The target is a DUF4279 domain-containing protein from Planococcaceae.

Target sequence: MEQTSFYTYIKLAGNDDFPLNEVTARLQIEPTEAWRVGDKVRPNSPLERFYTCWLYKIGPVKSLDVDDVLVPLYERFHSKVDSINALKEQYDLSVRIVVVIEIENGEKPALTIAPTFSQFASSMGAEIDIDLYAYAYSEVSHD

Starting binder sequence: MLSKKEQRLIQEIAKEAFKMGINLSESEIAKIMKKDEDEFIELIIKFVKDKPDTLEVADDVLEN

Folding the sequences together gives this model.
Amino acid sequence: MEQTSFYTYIKLAGNDDFPLNEVTARLQIEPTEAWRVGDKVRPNSPLERFYTCWLYKIGPVKSLDVDDVLVPLYERFHSKVDSINALKEQYDLSVRIVVVIEIENGEKPALTIAPTFSQFASSMGAEIDIDLYAYAYSEVSHD
Amino acid sequence: MLSKKEQRLIQEIAKEAFKMGINLSESEIAKIMKKDEDEFIELIIKFVKDKPDTLEVADDVLEN
Repeated sequence: MEQTSFYTYIKLAGNDDFPLNEVTARLQIEPTEAWRVGDKVRPNSPLERFYTCWLYKIGPVKSLDVDDVLVPLYERFHSKVDSINALKEQYDLSVRIVVVIEIENGEKPALTIAPTFSQFASSMGAEIDIDLYAYAYSEVSHD
Repeated sequence: MLSKKEQRLIQEIAKEAFKMGINLSESEIAKIMKKDEDEFIELIIKFVKDKPDTLEVADDVLEN
């Protein structure tokens, strides 16, 4: 049976082409994904990337507790806030935290944003954007 | 029947349209998706461009 899952990511994004390797070097964290404006989503895709982006993703995790992805994100980045803010100012970047929730079979998770996580996001001027998707109930199959 | 990727993409477009004050139902989006690829690409560009993960889902939907 399909289970409700979470993932989260932090992204540093800019309209101008900024040096992705400098972000990695200053944060001392390898991104899980990165691209430059104009890159194709894949070869021959009709879709291009609309901005340059450095992104770090936690998950997906099958869970009903959002902290299973938010706590690891906080632990990786909470000591990096000053560096992120310096990059943000130098390159006019936006910083966003996105929490993706994929609800299966009406199985609703617990969603609490702890004060420490809220302060962490606010310290970078980062929006917390929750992308909630509710899928149709799975059909029962016989083998 | 809509795949999970199709359901996700339709839900994101409808949410972003709502945030912009545009009345565009999931049913209308699904109809466009099935009948007019160029118009559907325009919806993706307008509403999904800031969501890199959902843009990958959109690319997968367009390939099929």

All structures and binding effects described here are computed rather than measured, and they may be mistaken.

The first step combines R8K, F18K and E37R, and the result is predicted to bind more tightly. In the binder's first helix, Lys8 does what arginine did: it forms a hydrogen bond to the target's Tyr7 and a salt bridge to Glu102, and lies against Tyr133 and Tyr135. Binder position 18 makes no lasting contact before or after, and Arg37, in the third helix, only grazes the target's Pro46. The binder's Lys15 also gains a hydrogen bond to the backbone of target Leu132. No single edit can be credited, and all three pass into the parent sequence.

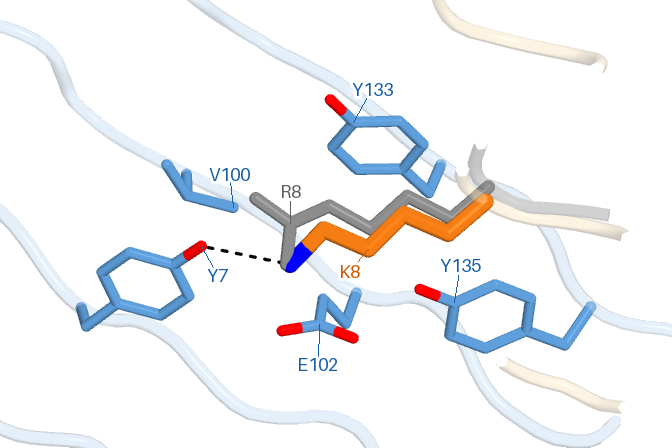
R8K beside the target's Tyr7, Glu102, Tyr133 and Tyr135, with the old side chain gray, the new one orange and target residues blue. Here and below, any dashes link polar atoms that lie close in one sampled model; the text counts only contacts that most of the models share.

Next come K4R, E26I and D59L, which together are expected to reduce affinity sharply. In the fourth helix, Asp59 forms a salt bridge with the target's Arg42 and a hydrogen bond with Ser45; leucine reaches target Leu47 but can make neither bond. Arg4, in the first helix, keeps the salt bridge to target Glu104 and loses the one to Glu2, while position 26 stays off the interface. The binder's third helix also loses its hold on target Pro46 and Leu47. The blame cannot be divided, and the set is dropped.

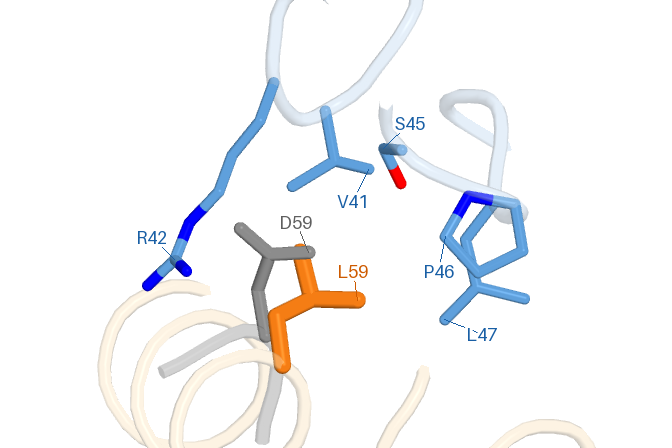
D59L with the target's Val41, Arg42, Ser45 and Leu47.

With K19A, predicted binding is essentially unchanged. Alanine gives up a salt bridge from the first helix to the target's Asp129 and makes no contact in its place. That pair apparently contributes little, as is common where water competes for both charges. The parent sequence keeps Lys19.

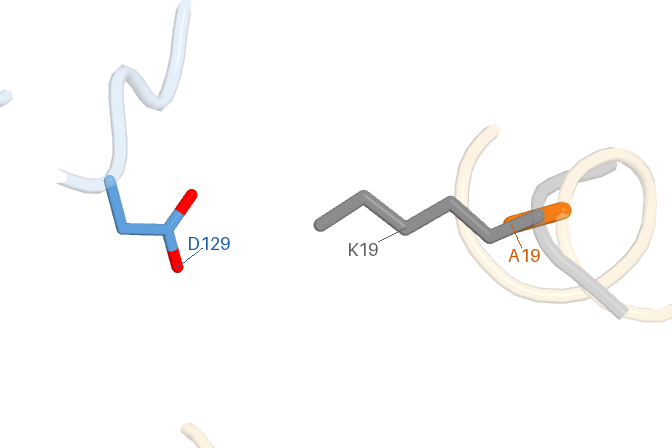
K19A near the target's Asp129.

L62E is expected to hurt. Leu62, near the end of the fourth helix, rests against Leu47 in a target loop, whereas glutamate only brushes Pro46. The binder's Ile41 and Leu55 also lose contact with target Pro46 and Leu47, respectively. A charged side chain probably disrupts this small hydrophobic cluster, and leucine stays.

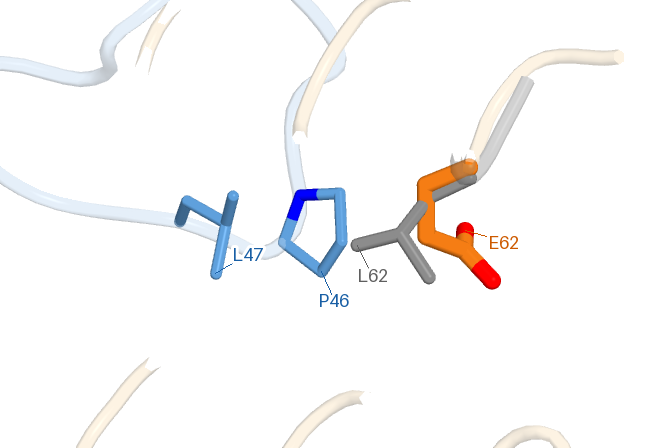
L62E beside the target's Pro46 and Leu47.

The following step makes K4E, D50E and D59E, and the score hardly moves. Glu4 trades salt bridges with the target's Glu2 and Glu104 for like-charge neighbors, though it still touches Tyr135. In a binder loop, position 50 keeps its hydrogen bonds to target Lys11 and Tyr51, since these use its backbone. Glu59 keeps the bond to target Ser45 and reaches Leu47, but loses the salt bridge to Arg42, which now pairs with the binder's Glu56 and Glu63. Gains and losses may cancel, or each may be small. None of the edits is kept.

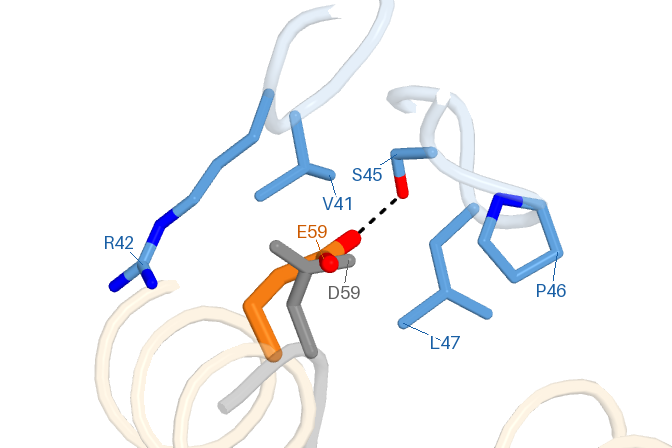
D59E with the target's Val41, Arg42, Ser45 and Leu47.

A design carrying E12M, I44T and L55R is less likely to bind, by the model. Leu55, in the fourth helix, fits against the target's Val41, Leu47 and Phe50; arginine retains only Val41 and brings a positive charge close to target Arg49. Thr44, in the third helix, loses isoleucine's contact with target Leu47. Met12, in the first, still touches target Tyr133 but cannot keep glutamate's hydrogen bond to it. Loss of hydrophobic contact is a plausible cause, though the edits are not separated, and all are discarded.

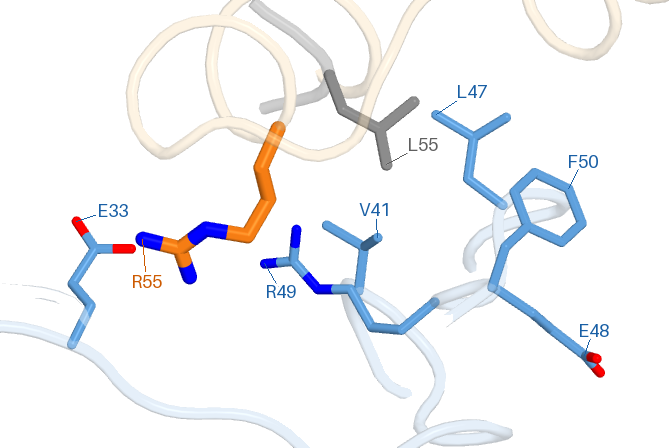
L55R among the target's Val41, Leu47, Arg49 and Phe50.

On its own, I44M is predicted to bind more weakly. Methionine is hydrophobic too, yet like threonine it fails to hold the target's Leu47. This suggests that the shape of the branched isoleucine matters as well as its nonpolar character. Ile44 remains.

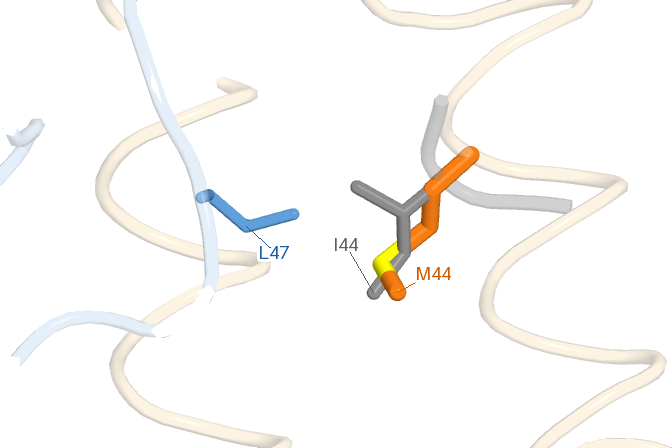
I44M near the target's Leu47.

K15A is expected to neither help nor hurt. It removes the first helix's salt bridge to target Asp131 and its hydrogen bond to the backbone of Leu132. Like Lys19, this lysine appears dispensable by itself, despite its well-matched partners. The parent sequence is left as it is.

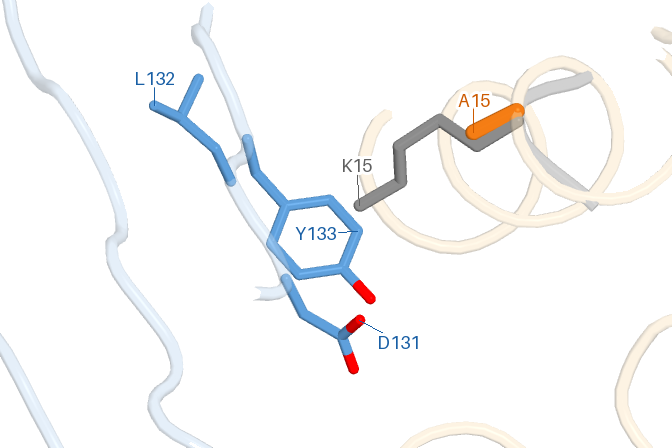
K15A beside the target's Asp131, Leu132 and Tyr133.

D59S is expected to enhance affinity. Serine gives up the salt bridge to the target's Arg42, but still touches Val41 and Arg42 and keeps the hydrogen bond to Ser45. The binder's Glu56 now settles against the same valine and arginine, and its Pro52 meets target Lys11. A small, neutral hydroxyl may let the fourth helix seat better while preserving the Ser45 bond, which leucine could not make. Ser59 joins the parent sequence.

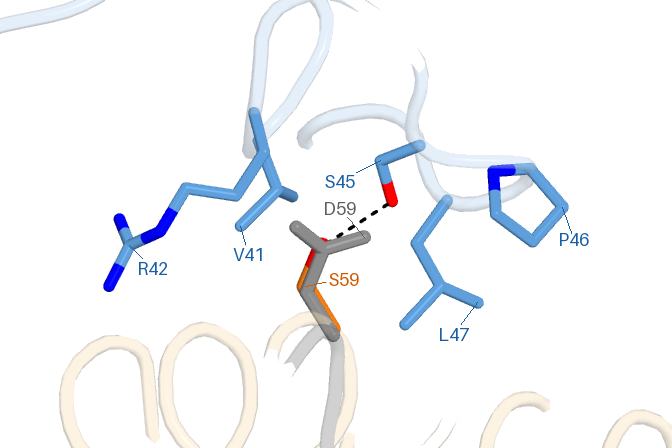
D59S with the target's Val41, Arg42 and Ser45.

The L62W variant is inferior by the score. Leu62 by now touches both Pro46 and Leu47 of the target, while tryptophan lies against Ser45 and Pro46 instead. Glutamate and tryptophan differ greatly, but both forfeit Leu47, so that contact is the likely reason leucine does better. The edit is set aside.

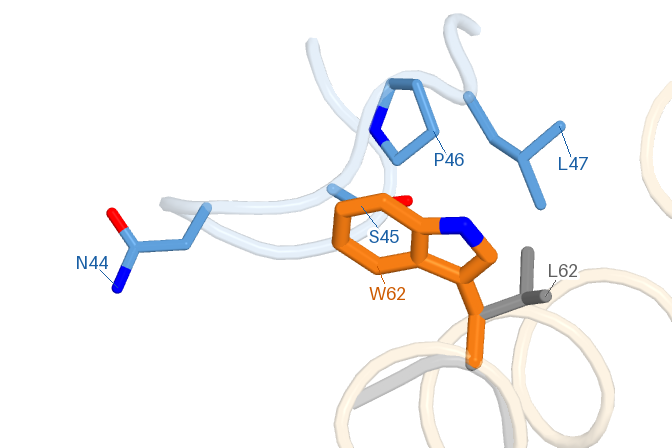
L62W beside the target's Ser45, Pro46 and Leu47.

E56D makes no appreciable difference to predicted affinity. The shorter acid in the fourth helix keeps the salt bridge to target Arg49 and adds one to Arg42, but loses touch with Val41 and remains near the like-charged Glu33. Either acid seems to suit this spot between arginines, and Glu56 is retained.

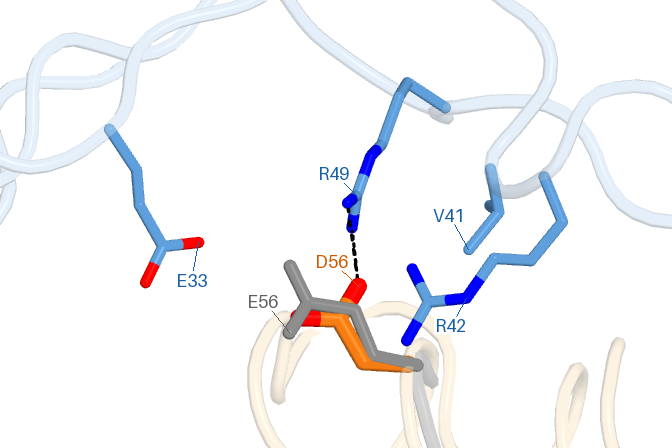
E56D among the target's Glu33, Val41, Arg42 and Arg49.

With Q11I, the design is predicted to bind far more weakly. Gln11, in the first helix, lies against the target's Tyr133 and forms a hydrogen bond to the backbone of Ala134. Isoleucine keeps the tyrosine contact but has no polar group for the bond. Leaving a backbone group on a target strand without its partner is probably costly, and glutamine stays.

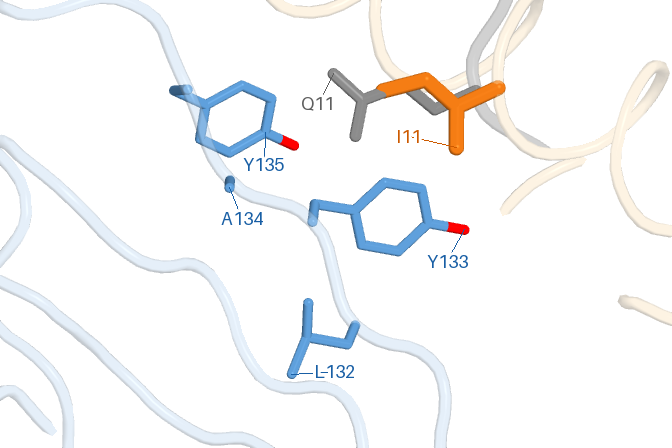
Q11I beside the target's Tyr133 and Ala134.

K8M is expected to reduce affinity. Methionine resembles lysine's long aliphatic stem and still lies against the target's Tyr133 and Tyr135, but the salt bridge to Glu102 and the hydrogen bond to Tyr7 disappear. Arginine and lysine both supply these, so the charged tip appears to be what counts. Lys8 is kept.

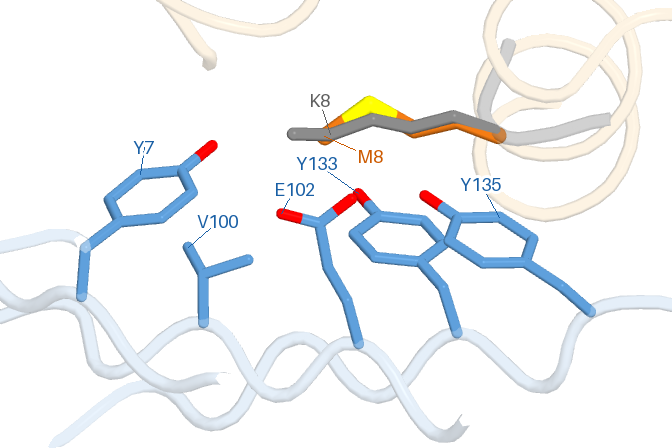
K8M with the target's Tyr7, Glu102, Tyr133 and Tyr135.

E12A is expected to help. Glu12, in the first helix, forms a hydrogen bond to the target's Tyr133 but sits close to the negative Asp131. Alanine removes that like-charge pairing and rests its methyl group on the tyrosine. Relief of repulsion plausibly outweighs the lost hydrogen bonds to Tyr133, from both Glu12 and the binder's Thr54. Methionine also removed the charge, but its companion edits may have masked any benefit. Ala12 enters the parent sequence.

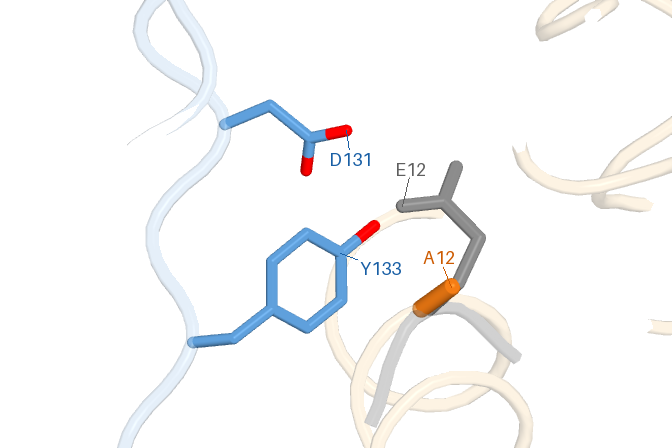
E12A beside the target's Asp131 and Tyr133.

By the model, E63D leaves binding about as likely as before. Glu63, at the end of the fourth helix, only skims the target's Asn44 and Ser45, and aspartate makes no lasting contact. The binder's Leu62 slips off target Pro46 but keeps Leu47. Position 63 seems peripheral, and the edit is not adopted.

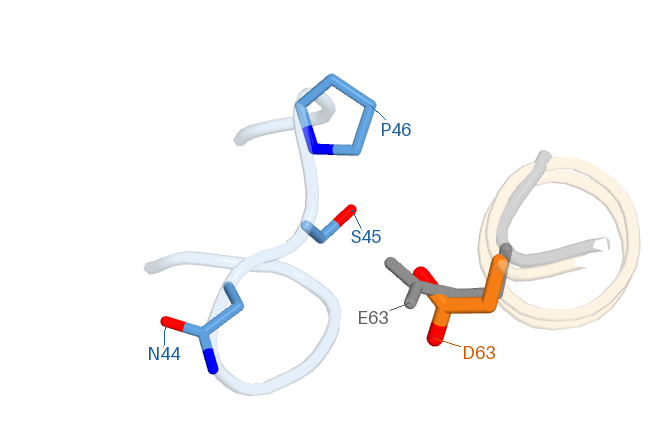
E63D near the target's Asn44 and Ser45.

The K51A design is predicted to bind more weakly. From the loop before the fourth helix, Lys51 forms salt bridges with the target's Asp129 and Asp131, whereas alanine merely grazes target Tyr51. The binder's Lys19 and Lys15 could each be removed, but this lysine engages both aspartates and may be their main counter-charge. It stays in place.

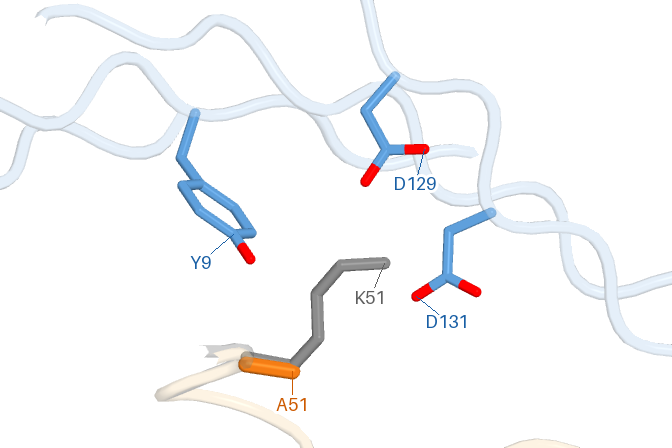
K51A with the target's Asp129 and Asp131.

The best design overall carries R8K, E12A, F18K, E37R and D59S. It is far superior to the starting binder by the score, and its interface is modelled with confidence.

Final binder sequence: MLSKKEQKLIQAIAKEAKKMGINLSESEIAKIMKKDRDEFIELIIKFVKDKPDTLEVASDVLEN

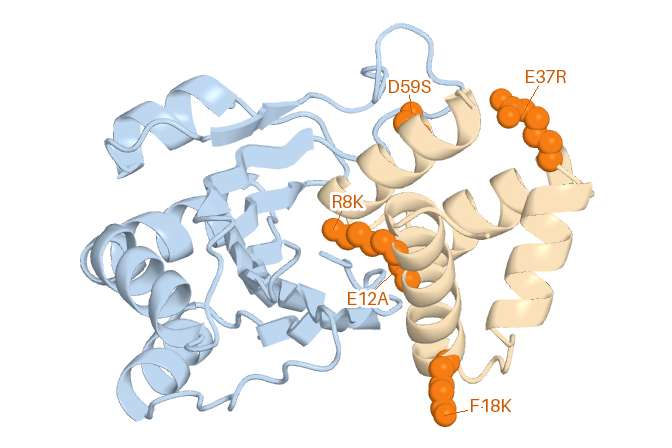
The final complex, with the target pale blue, the binder pale orange and the side chains that differ from the start as orange spheres.

Against the target's strands, the predictions favor a few well-placed polar side chains: a long, positive one at binder position 8 for Glu102 and Tyr7, glutamine at 11 for the backbone of Ala134, and lysine at 51 for Asp129 and Asp131. Position 12 does better with small, neutral alanine on target Tyr133 than with an acid near Asp131. The binder's Pro52 and Asp53 also meet target Tyr9 and its neighbors, but no edit tests them.

Against the target's loop, the predictions favor branched hydrophobic residues around Leu47: isoleucine at binder position 44, leucine at 62 and probably leucine at 55. Serine suits position 59, beside target Ser45, and either acid serves at 56, while positions 15, 19 and 63 appear tolerant. The changes to avoid are nonpolar replacements at binder positions 8, 11 and 51, and any charged, bulky or flexible substitute that lets go of the target's Leu47.